# Designing a minibinder for a salmonid Mth938 domain-containing protein

The target is an Mth938 domain-containing protein from Salmonidae, possibly a single domain of it.

Target sequence: MSSPEIASLSWGHMKVKGCSSSYKDCKVWPGGSRAWDWRETGTDHHPGVQPADLEEVLQKGVSTLVIGRGMSEALQVPSSTVDFVRQRGVELIVLQTEKAITEYNNLVGQGAKVGGIFHSTC

Starting binder sequence: QSLLERLNDIMHEEFLGIAIELMNEGGYFDYNIYEKKNYFEVEFEFVSKNGNELYLKFKLKKSEFTEEKFKEVLEKAKKKYEIWKALQ

A model of the two together, with the target as the first chain:
């Protein structure tokens, strides 16, 4: 299963190539994508992304995980979450969402087994 | 295009200016539209440069739903934002 390319990004709006849905907050993995619903885990901008937000994507066996932390970088990624990912042997890339999507798509183009979570608003 | 996607598009169109305004000042804006069995739940979060928050939550029953009623919710949120913003 290949990782889907992100087809477009604007503030609050994302499209995944081959998917008819659009997203504000998005999870992607080899073979799929869905809306990232912060209520499932109780995530807020602070203290930020939790290990629980990442578990579904990590269970797909990705070698690299990309986090887009918002267009204004308002979404935090605490060190405990960083450690959680790295302890599982997964490379973690945390960037402002425009840069995160650029890097994610570069990895897709290289054939990497890459997943991501992206916050397309603040 | 699904109804939820349409509502997200309307939200984007209506609030992009506010999002840019707050971002340029060192604050931020976020929103969520959650589809439930019988209603949409619409949330707004405005944060000033000083860290002060305005949080709004509205419910819009699907049985009474129109795009006009959704836009009325957005107008209520904009009015509350303007009052709150003036106090920052």
């Amino acid at each position: 299963m290949s990782s889907p390319e992100i087809a477009s990004l604007s503030w609050g709006h994302m499209k995944v190539k081959g998917c008819s849905s659009s997203y504000k907050d998005c999870k992607v993995w080899p073979g799929g994508s869905r809306a990232w619903d912060w209520r499932e885990t109780g995530t807020d901008h602070h203290p930020g992304v939790q290990p629980a937000d990442l578990e579904e994507v990590l269970q797909k066996g990705v070698s690299t995980l990309v986090i887009g932390r918002g267009m204004s970088e308002a979404l935090q990624v605490p060190s405990s979450t960083v450690d959680f990912v790295r302890q599982r042997g997964v490379e973690l890339i945390v960037l402002q969402t425009e840069k995160a999507i650029t890097e994610y798509n570069n990895l897709v183009g290289q054939g990497a087994k890459v997943g991501g979570i992206f916050h397309s608003t603040c | 295009q699904s109804l939820l996607e349409r509502l997200n598009d309307i939200m984007h169109e209506e609030f992009l200016g506010i999002a840019i305004e707050l971002m340029n000042e060192g604050g931020y804006f976020d929103y969520n539209i959650y589809e439930k069995k019988n209603y949409f739940e619409v949330e707004f979060e405005f944060v000033s440069k000083n860290g002060n928050e305005l949080y709004l939550k509205f419910k819009l029953k699907k049985s009474e739903f129109t795009e006009e009623k959704f836009k009325e919710v957005l107008e209520k949120a904009k009015k509350k934002y303007e009052i709150w913003k003036a106090l920052q």

However plausible they seem, the structures and binding effects described here are all computed, not measured.

## Trial 1: N32H

What does N32H, in the binder's first strand, do to the starting design?

Prediction: The modelled interaction gets stronger. Binder N32 only grazes target K24 and D25, whereas H32 rests against target W38. The flat imidazole ring probably offers the tryptophan a better packing surface than the small amide does. This design becomes the reference, the best so far and the basis for further mutations.

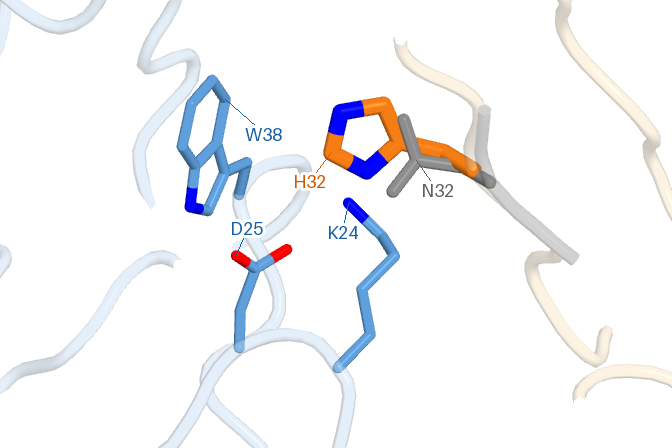
Close-up of N32H, with the old side chain in gray, the new one in orange, and target K24, D25 and W38 in blue. Dashes in these pictures mark polar contacts in a single prediction; the discussion ignores those that don't recur across predictions.

## Trial 2: Y31H and Y34L

What happens when Y31H and Y34L replace two tyrosines in the binder's first strand?

Prediction: The modelled interaction becomes much weaker, and the reference stays. Binder Y31 lies against target K24 and hydrogen-bonds to it through the backbone, while binder Y34 covers target D37 and R39. The mutant cannot be placed reliably on the target, so its contacts are unknown. Lost tyrosine packing is a plausible cause, but the two mutations cannot be judged separately.

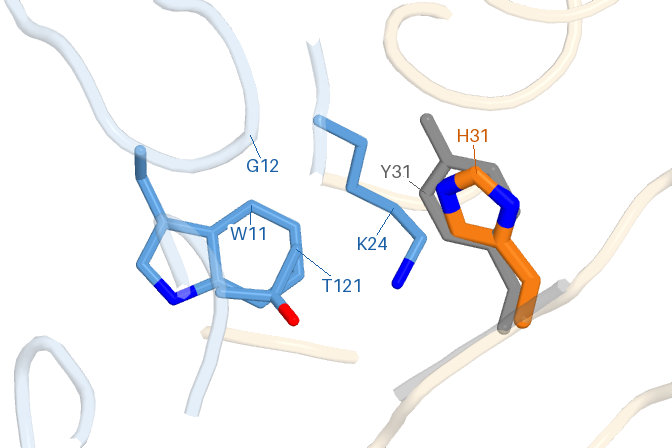
Y31H is shown with target W11, G12, K24 and T121.

## Trial 3: N8E and H12M

How does the binder fare with N8E and H12M in its first helix?

Prediction: The pair strengthens the modelled interaction, and both mutations are kept. Binder position 8 has no stable target contact before or after. M12 gives up the hydrogen bond that H12 makes to the backbone of target W11, but still packs against that residue. A flexible, nonpolar methionine may suit the indole better, although a contribution from the new charge at position 8 cannot be excluded.

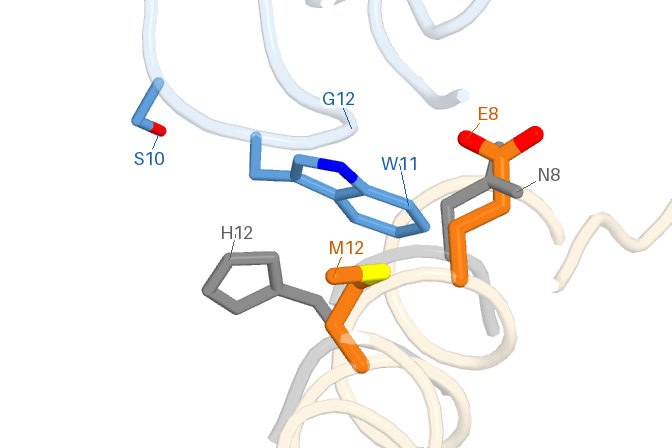
H12M and N8E are shown with target S10, W11 and G12.

## Trial 4: E5H

What follows from E5H, near the start of the binder's first helix?

Prediction: The modelled interaction gets weaker, so E5 is retained. Binder E5 hydrogen-bonds to the backbone of target S22, while H5 merely brushes that residue. Glutamate's reach and its hydrogen-bond-accepting carboxylate seem to fit this site better than a histidine ring.

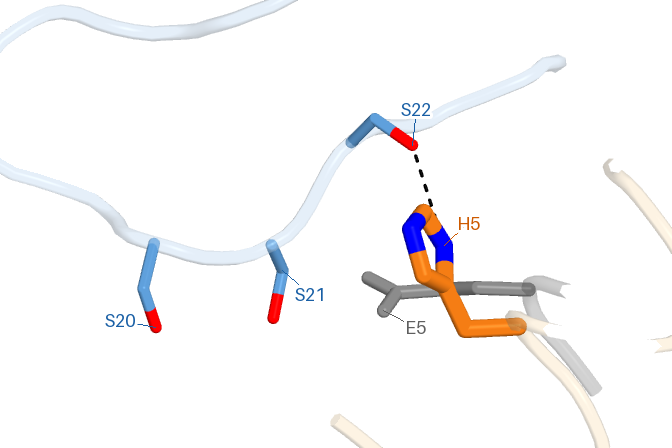
E5H is shown with target S20, S21 and S22.

## Trial 5: Y31R

Y31R puts a positive charge in the binder's first strand. What is the effect?

Prediction: A far weaker modelled interaction results, and the mutation is dropped. In the reference, binder Y31 has both packing and a backbone hydrogen bond with target K24. With arginine, no dependable binding arrangement emerges. Since arginine could in principle make the same backbone bond, the tyrosine side chain probably matters, and a positive charge beside the target's lysine may also be unfavorable.

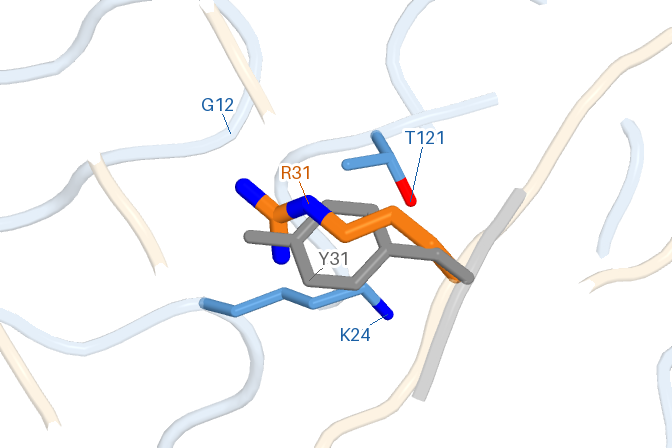
Y31R is shown with target G12, K24 and T121.

## Trial 6: A19L

What does A19L, which enlarges a nonpolar side chain in the binder's first helix, do?

Prediction: It weakens the modelled interaction, and A19 stays. Alanine and leucine both sit against target W11, so the larger residue gains no new partner. Elsewhere, binder Y34 loses its contact with target D37. The added bulk may shift the way the binder sits on the target.

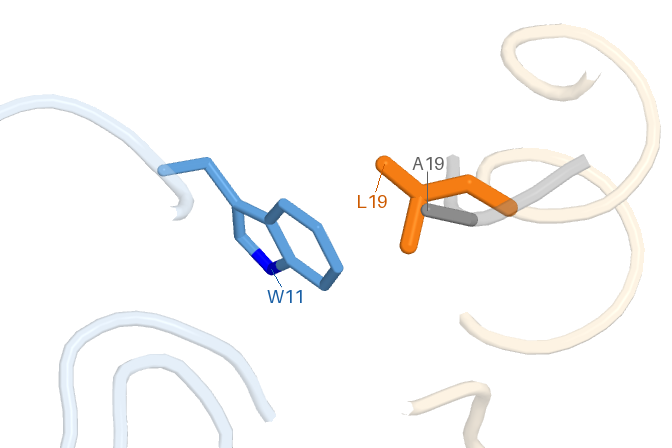
A19L is shown with target W11.

## Trial 7: Y28T

How does the design respond to Y28T in the binder's first strand?

Prediction: The modelled interaction is much weaker, so the reference keeps Y28. The tyrosine spans target H45, A74 and C122, but threonine reaches only C122. A short, branched side chain apparently cannot cover the patch that the broad aromatic ring does.

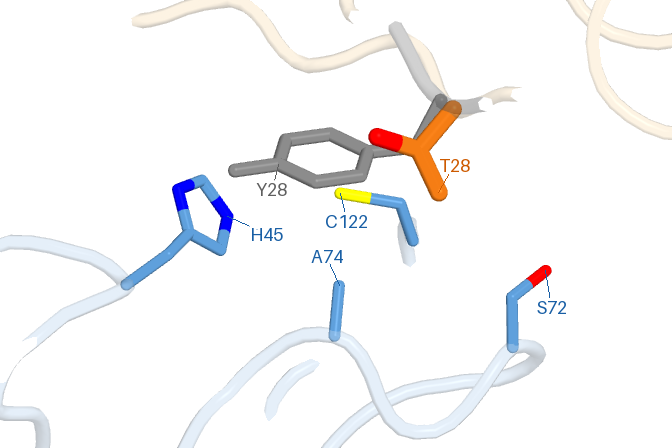
Y28T is shown with target H45, S72, A74 and C122.

## Trial 8: A19Y

What happens when A19Y brings an aromatic ring into the binder's first helix?

Prediction: The modelled interaction weakens greatly, and the mutation is discarded. Binder Y19 still packs against target W11 and adds hydrogen bonds to W11 and S72. Binder E5 and Y31 also gain packing, with target S22 and W11 respectively. These gains do not explain the result. Taken with A19L, it suggests that position 19 has little room for a large side chain.

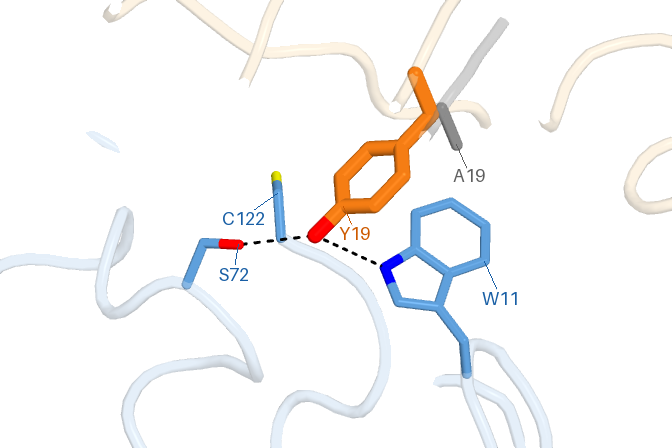
A19Y is shown with target W11, S72 and C122.

## Trial 9: L16F and E43Y

What is the combined effect of L16F in the binder's first helix and E43Y in its second strand?

Prediction: The modelled interaction is about the same, and neither mutation is carried forward. Binder L16 has only a marginal contact with target W11 here, and F16 has no consistent partner. At binder position 43, a salt bridge to target R39 gives way to a hydrogen bond and packing with the same arginine. That may be a roughly even exchange, though the two mutations could also offset each other.

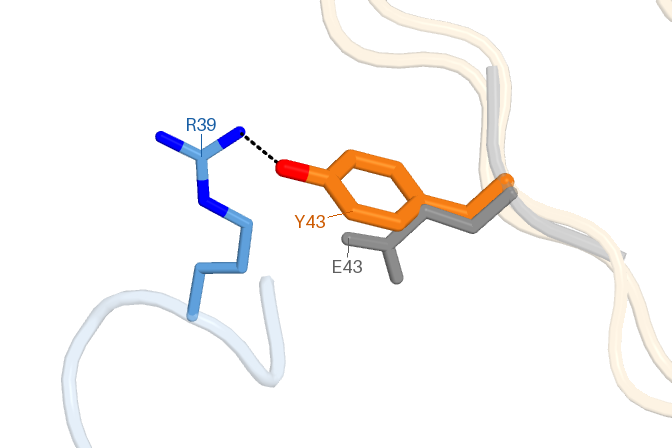
E43Y is shown with target R39.

## Trial 10: I20M and K36E

How does the binder fare with I20M in its first helix and K36E in the loop after its first strand?

Prediction: The modelled interaction gets stronger, giving a new reference. Binder I20 has no lasting target contact, whereas M20 reaches target W11. Binder K36 holds a positive charge near target R39, and E36 turns that likely repulsion into a salt bridge, although binder E43 loses its own bridge to R39 in this model. Both mutations make chemical sense, and the trial does not separate their contributions.

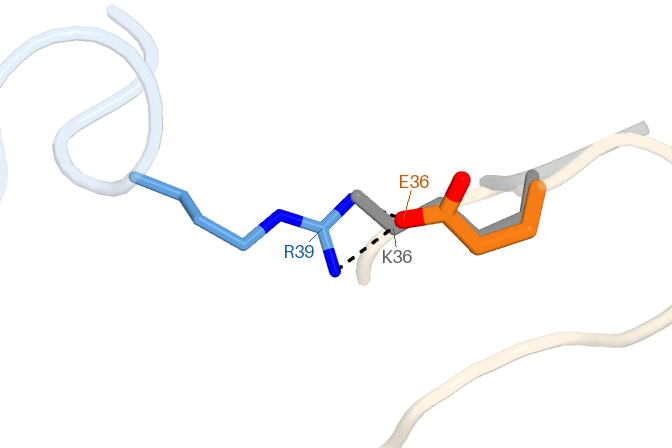
K36E is shown with target R39.

## Trial 11: L16K, H32E and E41Y

What comes of combining L16K in the binder's first helix, H32E in its first strand and E41Y in its second?

Prediction: Together they weaken the modelled interaction, and none is kept. Binder L16 packs against target W11 in the current reference, and K16 does not. H32E trades packing with target W38 for a negative charge near target D25 and D37. E41Y removes a salt bridge to target R39. Binder F29 gains contact with target W11, while binder Y34 loses target D37. Any of the three mutations could account for the decline.

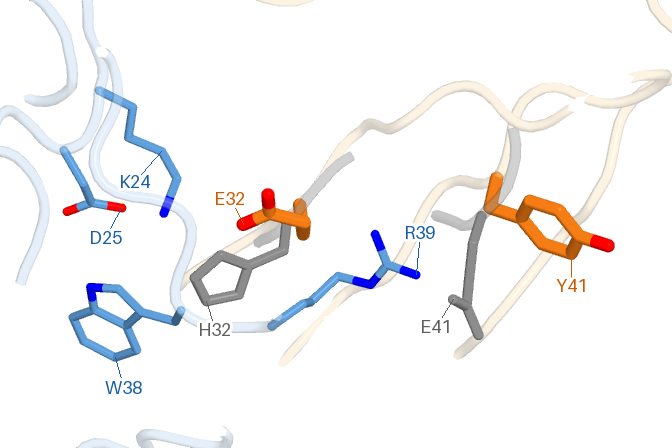
H32E and E41Y are shown with target K24, D25, W38 and R39.

## Trial 12: F29L and E67D

What do F29L in the binder's first strand and E67D in its second helix do?

Prediction: They leave the modelled interaction essentially unchanged, and the reference stands. Either residue at binder position 29 only skims target W11 and C122, and position 67 makes no regular contact. Binder E5 moves from the backbone of target S22 to hydrogen-bond and pack with S21, and binder Y31 gains packing with target W11. These rearrangements bring no evident net benefit.

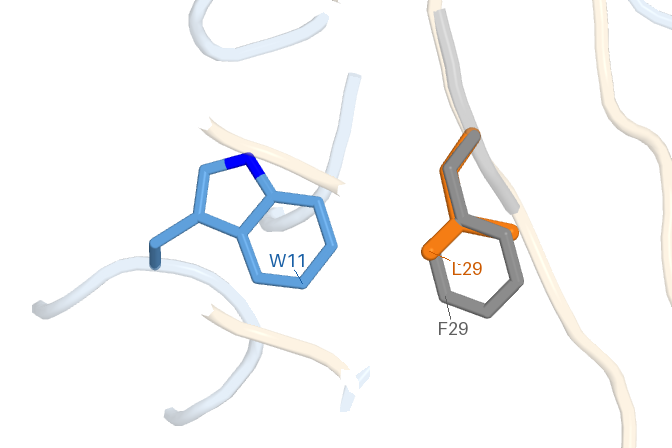
F29L is shown with target W11.

## Trial 13: H32Y and E36D

How does the design respond to H32Y in the binder's first strand and E36D in the following loop?

Prediction: The modelled interaction holds about steady, so H32 and E36 remain. Binder Y32 lies against target W38 as histidine does, and binder D36 preserves the salt bridge to target R39. The simplest reading is that a ring at position 32 and a negative charge at 36 matter more than the exact residues.

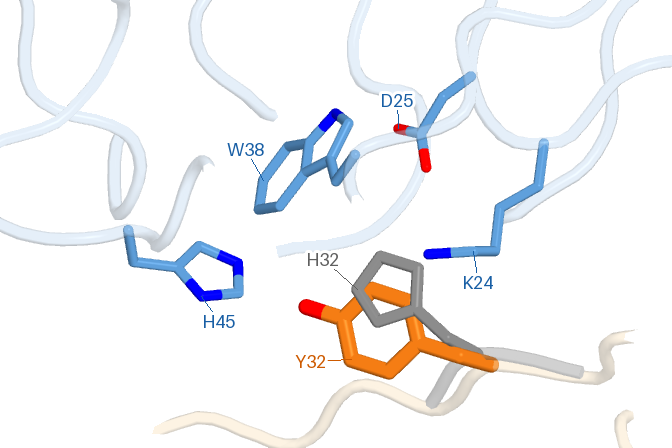
H32Y is shown with target K24, D25, W38 and H45.

## Trial 14: Y28R and F29Y

What happens with the neighboring mutations Y28R and F29Y in the binder's first strand?

Prediction: The modelled interaction gets much weaker, and both are dropped. Binder R28 keeps contact with target C122 and hydrogen-bonds to target H45, but lacks the tyrosine's packing on H45 and A74. Binder Y29 meets target W11 more fully than F29 does, and binder M23 and E5 gain packing with target W11 and S21 respectively. Given Y28T, losing the ring at position 28 is the likelier cause, though this trial does not isolate it.

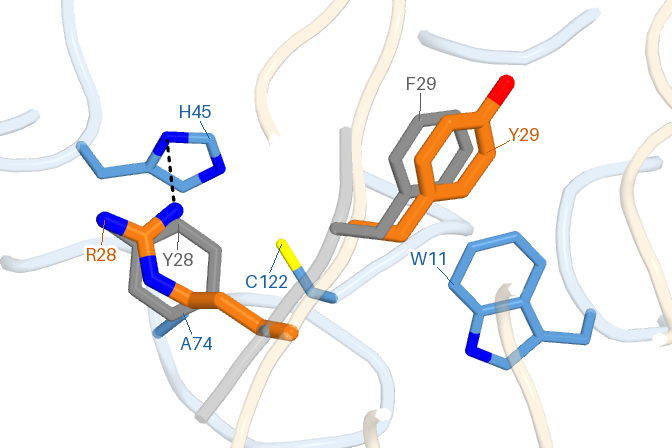
Y28R and F29Y are shown with target W11, H45, A74 and C122.

## Trial 15: A19L, M23S and E45D

What is the effect of A19L and M23S in the binder's first helix, together with E45D in its second strand?

Prediction: A large weakening of the modelled interaction leaves the reference in place. Binder L19 touches target W11 as alanine does, but binder L16 and M20 lose their hold on it. M23S removes a faint contact with target S72, and E45D reduces a hydrogen bond with target H45 to a glancing touch. A19L is already unfavorable alone, and the two shortened side chains may add to the cost.

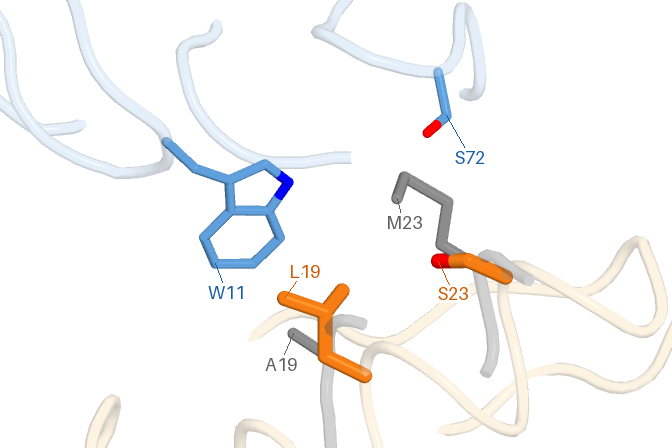
A19L and M23S are shown with target W11 and S72.

## Trial 16: Y34W and E36D

How does the binder fare with Y34W in its first strand and E36D in the adjoining loop?

Prediction: There is little change in the modelled interaction, and neither mutation is adopted. Binder W34 keeps the tyrosine's packing with target R39 but not with target D37. Binder D36 again maintains the salt bridge to R39. Aromatic rings often lie well against arginine, which may be why either serves at position 34.

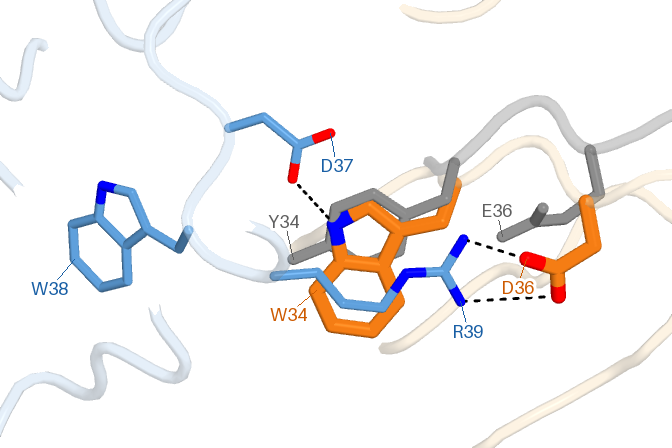
Y34W and E36D are shown with target D37, W38 and R39.

## Trial 17: F29L, Y55K and K80E

What follows from F29L in the binder's first strand, Y55K in its third strand and K80E in its second helix?

Prediction: The modelled interaction grows stronger, and all three enter the reference. Binder F29 only skims target W11 and C122, while L29 now packs against W11. Binder positions 55 and 80 have no stable target contact before or after. Binder E5 switches from target S22 to S21, and binder Y31 gains target W11. Trial 12 shows F29L and those same shifts without a benefit, so the contacts do not fully explain this gain. The altered charges may act indirectly.

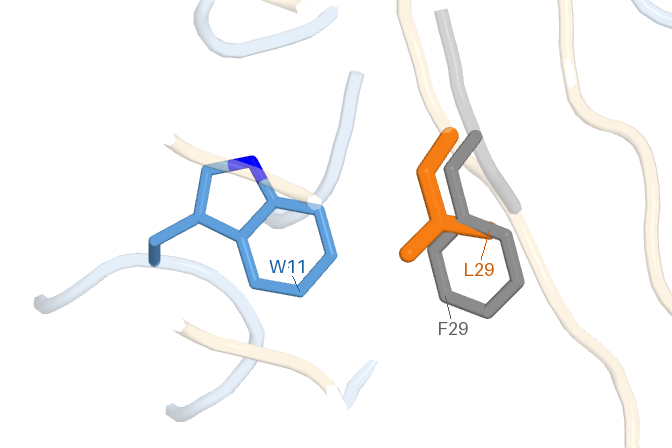
F29L is shown with target W11.

## Trial 18: D9T and L16Y

What do D9T and L16Y, both in the binder's first helix, do?

Prediction: The modelled interaction stays about level, and the reference is retained. Binder D9 lightly touches target H13 and S22, and T9 brushes only S22. Binder Y16 packs against target W11 as leucine does, while binder E5 moves its hydrogen bonding from target S21 to S22. With the W11 contact preserved, these changes appear to be tolerated.

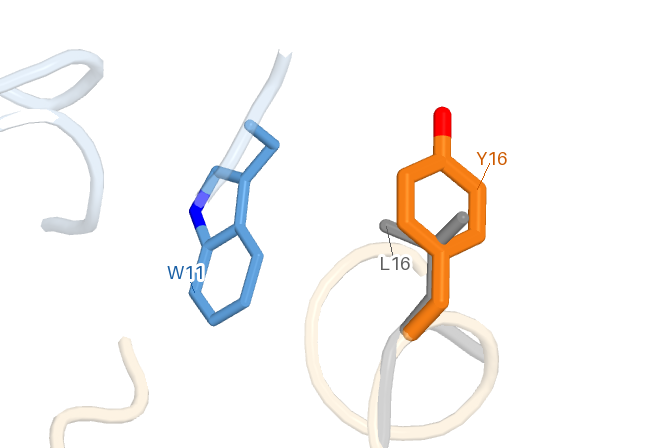
L16Y is shown with target W11.

## Trial 19: E5D and A19Q

How does the design respond to E5D and A19Q in the binder's first helix?

Prediction: The modelled interaction becomes far weaker, and neither mutation is kept. The shorter binder D5 loses the hydrogen bond and packing with target S21, and only grazes target H13 and S22. Binder Q19 still meets target W11, but binder L16 and M20 come away from it, and binder M12 leaves target G12. Target D44 gains a salt bridge with binder K55 but also lies near the like charge of binder E45. The pattern suggests a displaced helix, consistent with crowding at position 19, though E5D may share the blame.

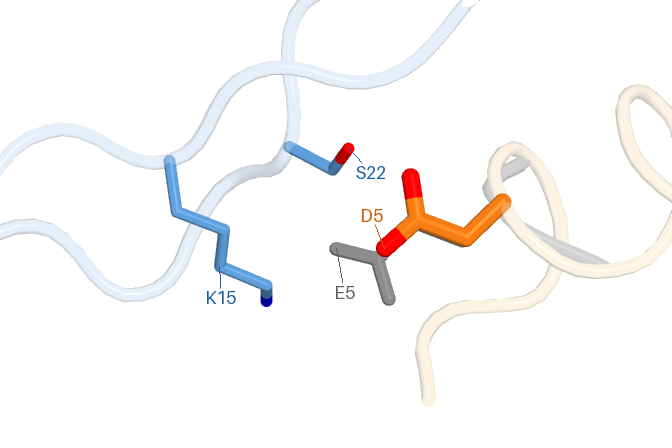
E5D is shown with target K15 and S22, with the old binder laid onto the new pose.

## The resulting design

The best design overall comes from trial 17, and its modelled interaction is much stronger than that of the starting binder. It carries N8E, H12M, I20M, F29L, N32H, K36E, Y55K and K80E.

Final binder sequence: QSLLERLEDIMMEEFLGIAMELMNEGGYLDYHIYEEKNYFEVEFEFVSKNGNELKLKFKLKKSEFTEEKFKEVLEKAKKEYEIWKALQ

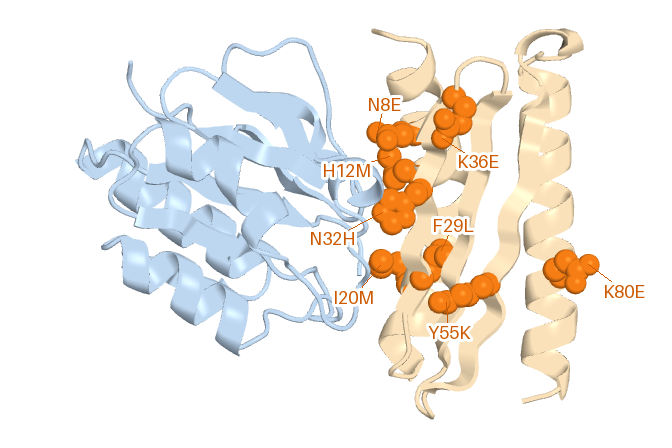
The whole final complex is shown with the target in pale blue, the binder in pale orange, and side chains that differ from the start as orange spheres.

## What this target wants from a binder

The predictions favor a nonpolar surround for target W11, supplied by binder L16, A19, M20, L29 and Y31, with binder M12 against neighboring target G12. Position 19 does best small: every design with leucine, tyrosine or glutamine there has a weaker modelled interaction.

In the binder's first strand, the predictions favor tyrosine at 28, against target A74 and C122, and at 31, against target K24. Between them, binder D30 forms a salt bridge with target K24 and hydrogen-bonds to target H45, H119 and T121. It looks central, although no trial tests it. Rings suit binder position 32, beside target W38, and position 34, beside target R39.

Acidic side chains complete the predicted interface. Binder E36, E41 and E43 all pair with target R39 in the final model, and aspartate at 36 or tyrosine at 43 appears tolerable. Binder E5 and E45 hydrogen-bond to target S21 and H45 respectively, and those bonds are lost in the designs that shorten them to aspartate.

The predictions argue against bulk at binder position 19, replacing the tyrosines at 28 and 31, and histidine at 5. With less certainty, because the evidence comes from combined mutations, they also discourage a positive charge beside target R39 or a negative one beside target D25 and D37.